# Substitutions in a minibinder against a putative acetyltransferase from Sphingomonas prati

Target sequence, possibly one domain of the protein: MDLDAAAEVWRESALNMDGHPYVPPLELMRRRVAQEFKAGWQLYVALRADRVVGLLALKPVDAVLDQIFVVPNEQGKGVGRVLLEVAKRAMPTGFRLRMTATNERAGRFYEAEGLNFVDKGLHPSSGMPVHVYEWNQG

Starting binder, 81 residues: VSDERLARVVRLPSQALAERLARKAAAEVREFRRQGLPFDFDVGVRDPRYLVVRPIGVRPEQARLAEEVGDEVLYRLFWKN

Folding the sequences together gives this model.
Amino acid sequence: MDLDAAAEVWRESALNMDGHPYVPPLELMRRRVAQEFKAGWQLYVALRADRVVGLLALKPVDAVLDQIFVVPNEQGKGVGRVLLEVAKRAMPTGFRLRMTATNERAGRFYEAEGLNFVDKGLHPSSGMPVHVYEWNQG
Amino acid sequence: VSDERLARVVRLPSQALAERLARKAAAEVREFRRQGLPFDFDVGVRDPRYLVVRPIGVRPEQARLAEEVGDEVLYRLFWKN
Repeated sequence: MDLDAAAEVWRESALNMDGHPYVPPLELMRRRVAQEFKAGWQLYVALRADRVVGLLALKPVDAVLDQIFVVPNEQGKGVGRVLLEVAKRAMPTGFRLRMTATNERAGRFYEAEGLNFVDKGLHPSSGMPVHVYEWNQG
Repeated sequence: VSDERLARVVRLPSQALAERLARKAAAEVREFRRQGLPFDFDVGVRDPRYLVVRPIGVRPEQARLAEEVGDEVLYRLFWKN
């Protein structure tokens, strides 16, 4: 697993996400990926040729999709759907995710892929408004 | 390296959230100080909704550490579970 490439994809996608207040330097993103991997993240990457273009991080014990990101120039080309199908297979009884409340594009994507809006809340560390989506095998 | 260049400035969706995060950032800075950080940070809110985390009293050889700590504080606010 190329954790450095995963950190680069994560940071690039976060820099292009509407409404995100702070994106850390790449070195902190690398540390975060490494720490989360050791703590039980199940990490998947999407490749185009040898280049990482998407990232999916799951916490299956908690039934959580923790992170899903796609580089900007690959968005709208099916990478996110492929990653979400991986999440559905890994957590076949269901899962939840949080998204920044203002990210309407992501909300529409999740709804199109079979997830349902179930709650509003605040991110536990930042206090930023979030929406909660849930997928259940129907 | 000037203190302004080392500062981190973050725009937030409300004044109340900016004030709450400023208090959390100040708490993180106090913990770094307790662990031996040799300089301080000025942490506050600039109107209308800007959180400012700016190192103060930084010698030139400390500039990299000041940047790293400022980024670590913001990382803990926004990216730590």

The site has three parts. A target loop running from His20 to Pro25 presents prolines and the ring of Tyr22. Beside it, a helix carries Leu28, Met29, Arg31, Arg32 and Gln35, with Trp10 nearby. A separate stretch, His123 to Met128, turns through Ser125 and Ser126.

Every structure and binding effect described here is computed, not measured. Each variant is compared with its parent, the best design up to that point.

## 1. Glutamate in place of Leu17

For the variant with glutamate in place of Leu17, predicted affinity falls far below the parent's. Leu17, on the binder's first helix, rests against the target's Met128, and the variant has no reliable docked arrangement. A carboxylate is probably a poor partner for that nonpolar side chain.

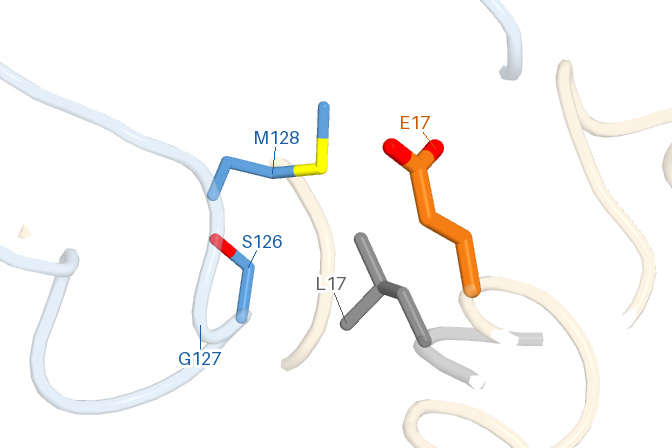
Glutamate in place of Leu17 near target Ser126, Gly127 and Met128, with the old side chain gray, the new one orange and target residues blue. Each close-up shows one of several predicted models, with close polar atoms joined by dashes; a bond that most other predictions lack is treated as absent in the text.

## 2. Alanine in place of Gly70

As long as alanine stands in place of Gly70, the binder is expected to track the parent closely. Neither residue makes a steady target contact from this spot on the second helix. Elsewhere, binder Glu72 gains a salt bridge to target Arg32, while binder Tyr75 loses touch with target Pro24. The parent stays.

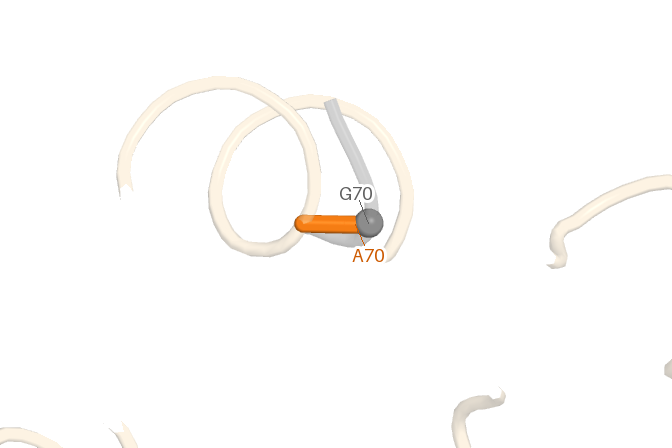
Alanine in place of Gly70, with no target residue near enough to draw.

## 3. Arginine in place of Leu74

Modeling suggests that, with arginine in place of Leu74, the binder loses a great deal of affinity. Leu74 lies against the ring of target Tyr22, and the variant cannot be placed with confidence. A long, charged side chain likely makes a poor substitute for that compact hydrophobic contact.

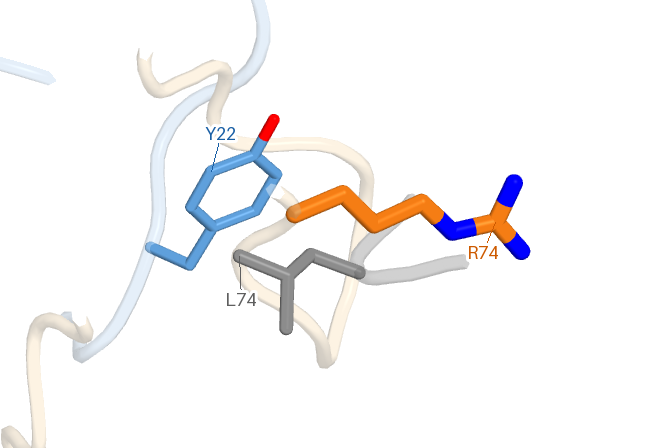
Arginine in place of Leu74, laid onto the parent's pose beside target Tyr22.

## 4. Serine in place of Arg76

Against the parent, serine in place of Arg76 is predicted to make a poorer binder. Arg76 only grazes target Ser125, yet the docking becomes uncertain without it. So faint a contact does not explain the loss.

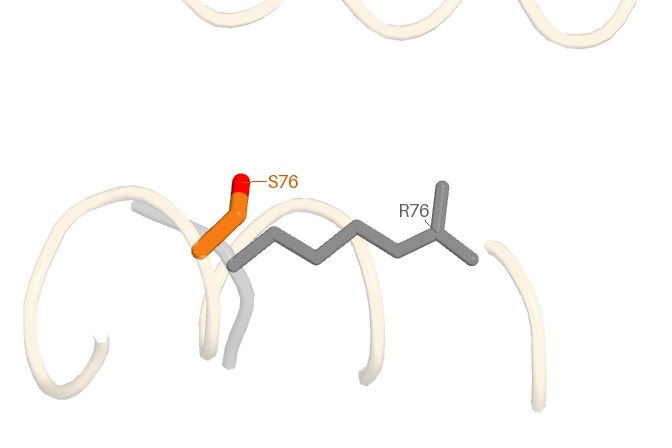
Serine in place of Arg76, with no target residue within drawing range.

## 5. Proline in place of Lys80

In simulations of the complex, the variant with proline in place of Lys80 is predicted to bind more favorably than the parent. Lys80, in the binder's C-terminal loop, hydrogen-bonds through its backbone to target Ser125. Proline instead leans on Ser125 and makes a backbone hydrogen bond to target Arg32, while binder Leu77 gives up its main-chain bond to target Ser126. The ring may hold the loop in a shape that suits the site. This variant becomes the parent.

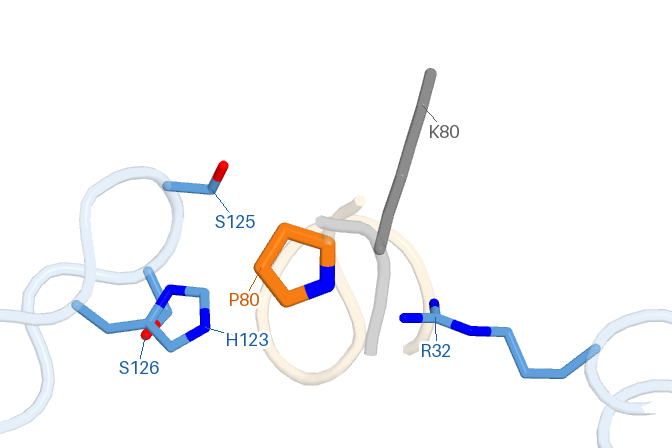
Proline in place of Lys80 among target Arg32, His123, Ser125 and Ser126.

## 6. Tryptophan in place of Leu17

With tryptophan in place of Leu17, computed affinity drops steeply. The leucine's contact with target Met128 gives way to no dependable pose at all. Tryptophan is hydrophobic too, so the difficulty may be fitting its bulk among the present neighbors.

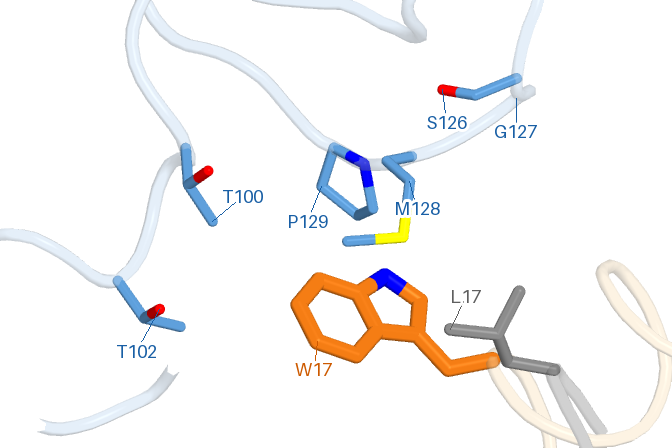
Tryptophan in place of Leu17 near target Thr100, Thr102 and Ser126 through Pro129.

## 7. Leucine in place of Val10, aspartate in place of Glu72

As long as it carries leucine in place of Val10 and aspartate in place of Glu72, the binder is predicted to underperform the parent badly. Val10, on the binder's first strand, sits against target Pro21 and Tyr22, while Glu72 forms a salt bridge with target Arg31. The variant finds no settled placement. Leucine branches differently and aspartate has less reach, so either could be responsible.

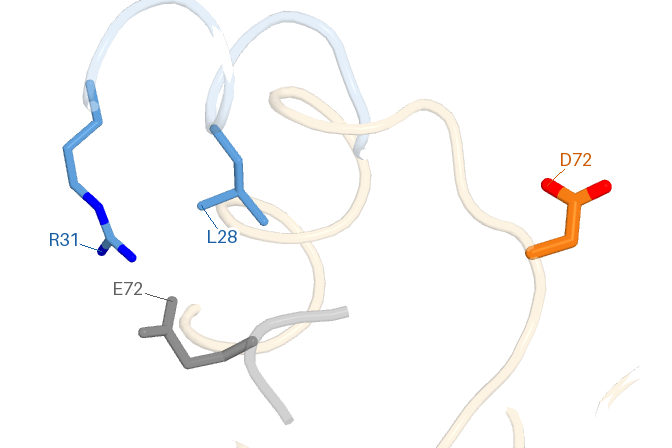
Aspartate in place of Glu72, laid onto the parent's pose near target Leu28 and Arg31.

## 8. Tyrosine in place of Asp71, isoleucine in place of Trp79

Modeling suggests that tyrosine in place of Asp71, together with isoleucine in place of Trp79, costs the binder much of its affinity. Asp71 hydrogen-bonds to target Tyr22 and touches Pro25. Trp79 nestles against target Trp10, Pro24 and Met29, hydrogen-bonds to the backbone of Tyr22, and uses its own backbone to bond with Arg32. Isoleucine lacks the indole's breadth and its NH donor, but with both positions changed and the docking unreliable, the loss cannot be apportioned.

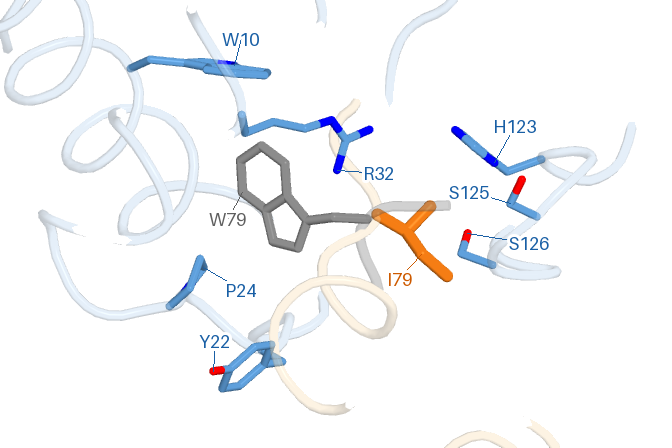
Isoleucine in place of Trp79, with target Trp10, Tyr22, Pro24 and Arg32 among the surrounding residues.

## 9. Substitutions at Val10, Leu12, Leu74 and Pro80

Alanine in place of Val10, valine in place of Leu12, arginine in place of Leu74 and aspartate in place of Pro80 are together predicted to leave a far poorer binder. No convincing complex emerges. In the parent, the first three lie against or brush the target's Pro21–Tyr22 patch, and Pro80 meets target Arg32 and Ser125. Arg74 was already very damaging alone in variant 3, so little can be inferred about the others.

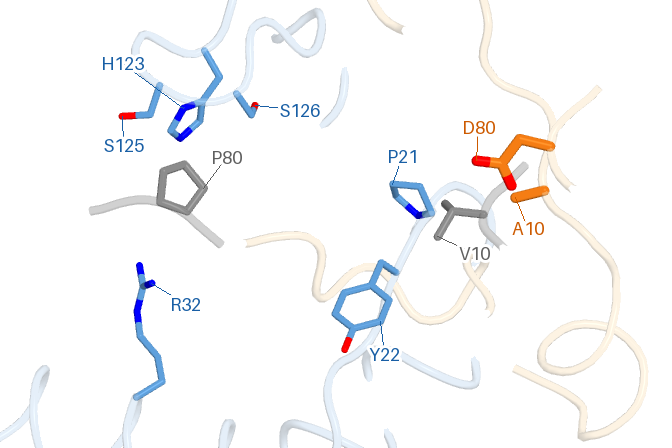
Aspartate in place of Pro80 and alanine in place of Val10, laid onto the parent's pose near target Pro21, Tyr22, Arg32 and Ser125.

## 10. Tyrosine in place of Asp71

In simulations, the variant with only tyrosine in place of Asp71 is predicted to bind much less favorably than the parent, and its position on the target is uncertain. A short hydrogen-bond acceptor apparently suits the space by target Tyr22 and Pro25 better than a large ring. This substitution could account for variant 8 by itself.

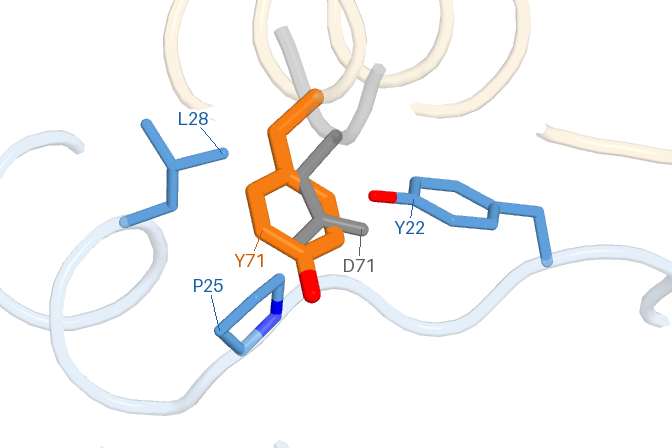
Tyrosine in place of Asp71 beside target Tyr22, Pro25 and Leu28.

## 11. Tryptophan in place of Leu17, lysine in place of Leu21

For the variant with tryptophan in place of Leu17 and lysine in place of Leu21, predicted affinity rises. Where Leu17 met target Met128, Trp17 spreads over Ser125, Ser126 and Gly127. Where Leu21 hardly reached target Ser126, Lys21 hydrogen-bonds to the backbone of Ser125. Binder Pro13 also picks up target Gly127, and binder Tyr75 picks up target Arg31.

Tryptophan alone fared very poorly on this same parent, so the lysine changes its effect. One helical turn away, it may leave room for the indole while securing the target's turn. Lysine is never tried alone, and the pair goes forward together.

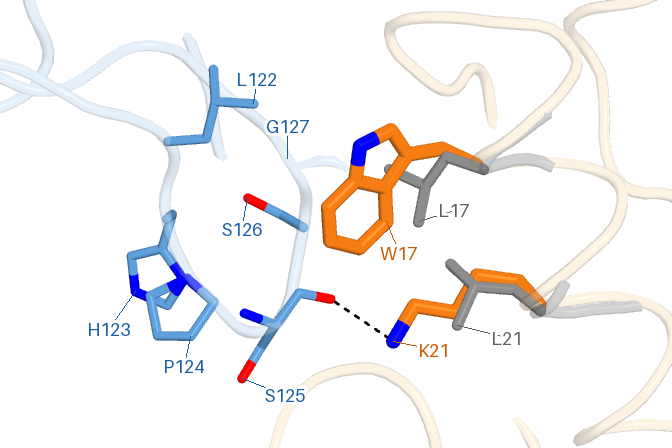
Tryptophan in place of Leu17 and lysine in place of Leu21 along target Leu122 through Gly127, with the old binder laid onto the new pose.

## 12. Substitutions at Trp17, Leu74, Tyr75 and Phe78

With leucine in place of Trp17, phenylalanine in place of Leu74, threonine in place of Tyr75 and histidine in place of Phe78, the binder is expected to fall far short of the parent. Trp17 covers the target's serine turn, Leu74 meets Tyr22, and Phe78 meets both Pro21 and Tyr22. Tyr75 lies along target Pro24, Leu28, Arg31 and Arg32 and hydrogen-bonds to Gln35. With all parts of the site disturbed and no trustworthy pose, no single cause can be assigned.

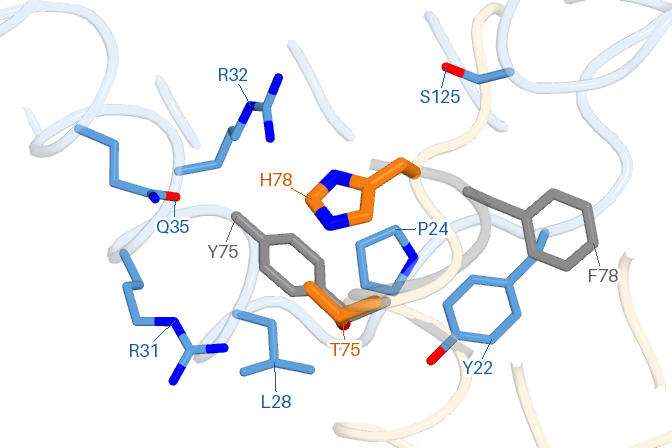
Threonine in place of Tyr75 and histidine in place of Phe78, laid onto the parent's pose near target Tyr22, Pro24, Leu28 and Arg32.

## 13. Phenylalanine in place of Arg64, arginine in place of Pro80

Modeling suggests that, given phenylalanine in place of Arg64 and arginine in place of Pro80, the binder loses affinity sharply. It no longer docks reliably. Arg64 has no steady target contact, whereas Pro80 engages target Arg32 and Ser125. Freeing that loop and adding positive charge near the target's arginines is a plausible cause, though Phe64 may contribute.

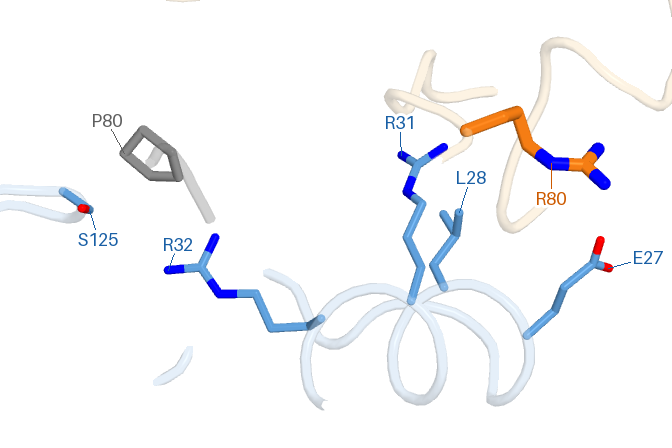
Arginine in place of Pro80, laid onto the parent's pose near target Glu27, Leu28, Arg31, Arg32 and Ser125.

## 14. Arginine in place of Gln35

Arginine in place of the binder's Gln35 is predicted to leave binding essentially unchanged. Neither side chain on this part of the first helix engages the target steadily, which fits the level result. The parent is kept.

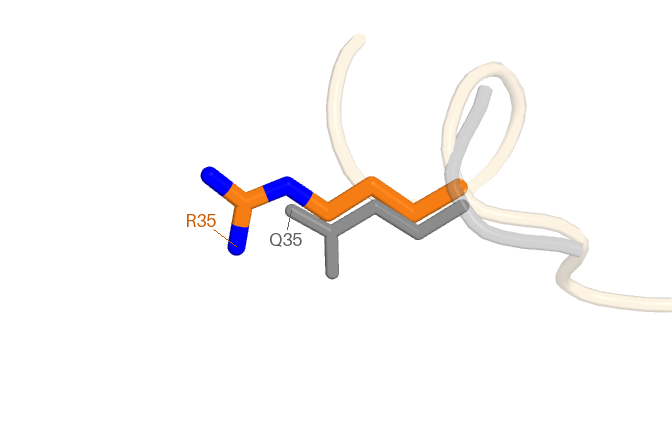
Arginine in place of binder Gln35, with no target residue close enough to show.

## 15. Aspartate in place of both Glu72 and Trp79

In simulations, the variant with aspartate in place of both Glu72 and Trp79 is predicted to bind far less favorably and lacks a well-defined pose. Asp72 may not reach target Arg31 as the glutamate does. Asp79 puts a small, charged group where the indole meets target Trp10, Pro24, Met29 and Arg32. Both changes look costly, but neither is isolated.

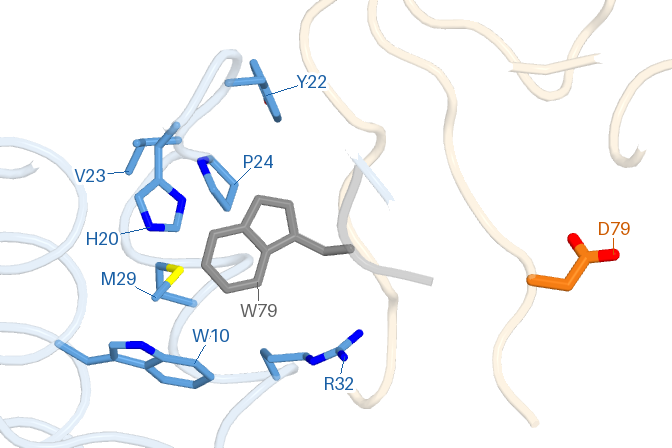
Aspartate in place of Trp79, laid onto the parent's pose among target Trp10, His20, Tyr22, Val23, Pro24, Met29 and Arg32.

## 16. Substitutions at Val10, Gln35, Glu68 and Gly70

With isoleucine in place of Val10, arginine in place of Gln35, aspartate in place of Glu68 and alanine in place of Gly70, the binder's computed affinity increases. Only Ile10 touches the target steadily, keeping valine's partners Pro21 and Tyr22. It preserves the beta branching that suits a strand and may fill the space better. Arg35 and Ala70 were each neutral alone, and alanine generally favors a helix, but the contacts do not reveal the source of the gain. All four enter the new parent.

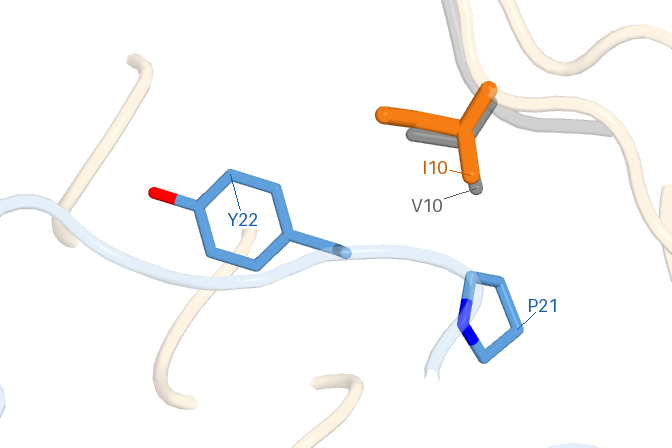
Isoleucine in place of Val10 against target Pro21 and Tyr22.

## 17. Alanine in place of Tyr75

As long as alanine stands in place of Tyr75, the binder is predicted to trail the parent by a wide margin. Tyrosine lies against target Pro24, Leu28 and Arg32 and hydrogen-bonds to target Gln35. Alanine keeps only Pro24. The ring and hydroxyl appear to be what ties this position to the target helix.

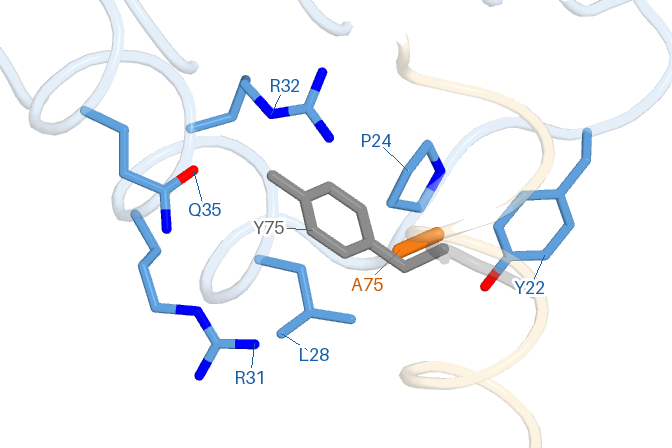
Alanine in place of Tyr75, facing target Tyr22, Pro24, Leu28, Arg31, Arg32 and Gln35.

## The resulting design

Variant 16 is the best overall: VSDERLARVIRLPSQAWAERKARKAAAEVREFRRRGLPFDFDVGVRDPRYLVVRPIGVRPEQARLAEDVADEVLYRLFWPN

It differs from the start at Ile10, Trp17, Lys21, Arg35, Asp68, Ala70 and Pro80. Its interface is modeled with confidence, and it is predicted to bind far better than the starting design.

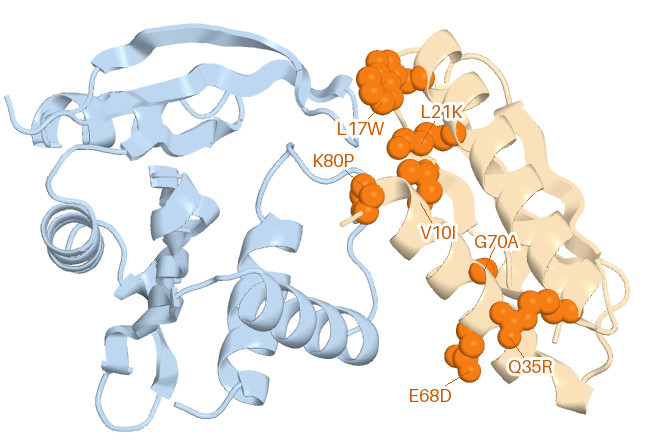
The final complex, with the target pale blue, the binder pale orange and side chains that differ from the start as orange spheres.

## What this target wants

The predictions favor nonpolar cover for the target's Pro21–Tyr22 patch, supplied by binder Ile10, Leu12, Leu74 and Phe78, with a short acceptor at Asp71 bonding to Tyr22. Along the target helix they favor large aromatics at binder positions 75 and 79, and a glutamate at 72 reaching Arg31. Direct support is strongest for Asp71, Leu74 and Tyr75, each changed alone; Glu72, Phe78 and Trp79 were changed only in combinations.

At the target's serine turn, the models prefer binder Trp17 paired with Lys21, which bonds to the backbone of Ser125, and a proline at 80 spanning Ser125 and Arg32.

They disfavor glutamate at binder position 17, tryptophan there while Leu21 remains, a bulky ring at 71, arginine at 74 and trimming Tyr75. Arg76 also seems worth keeping, although its contacts do not say why.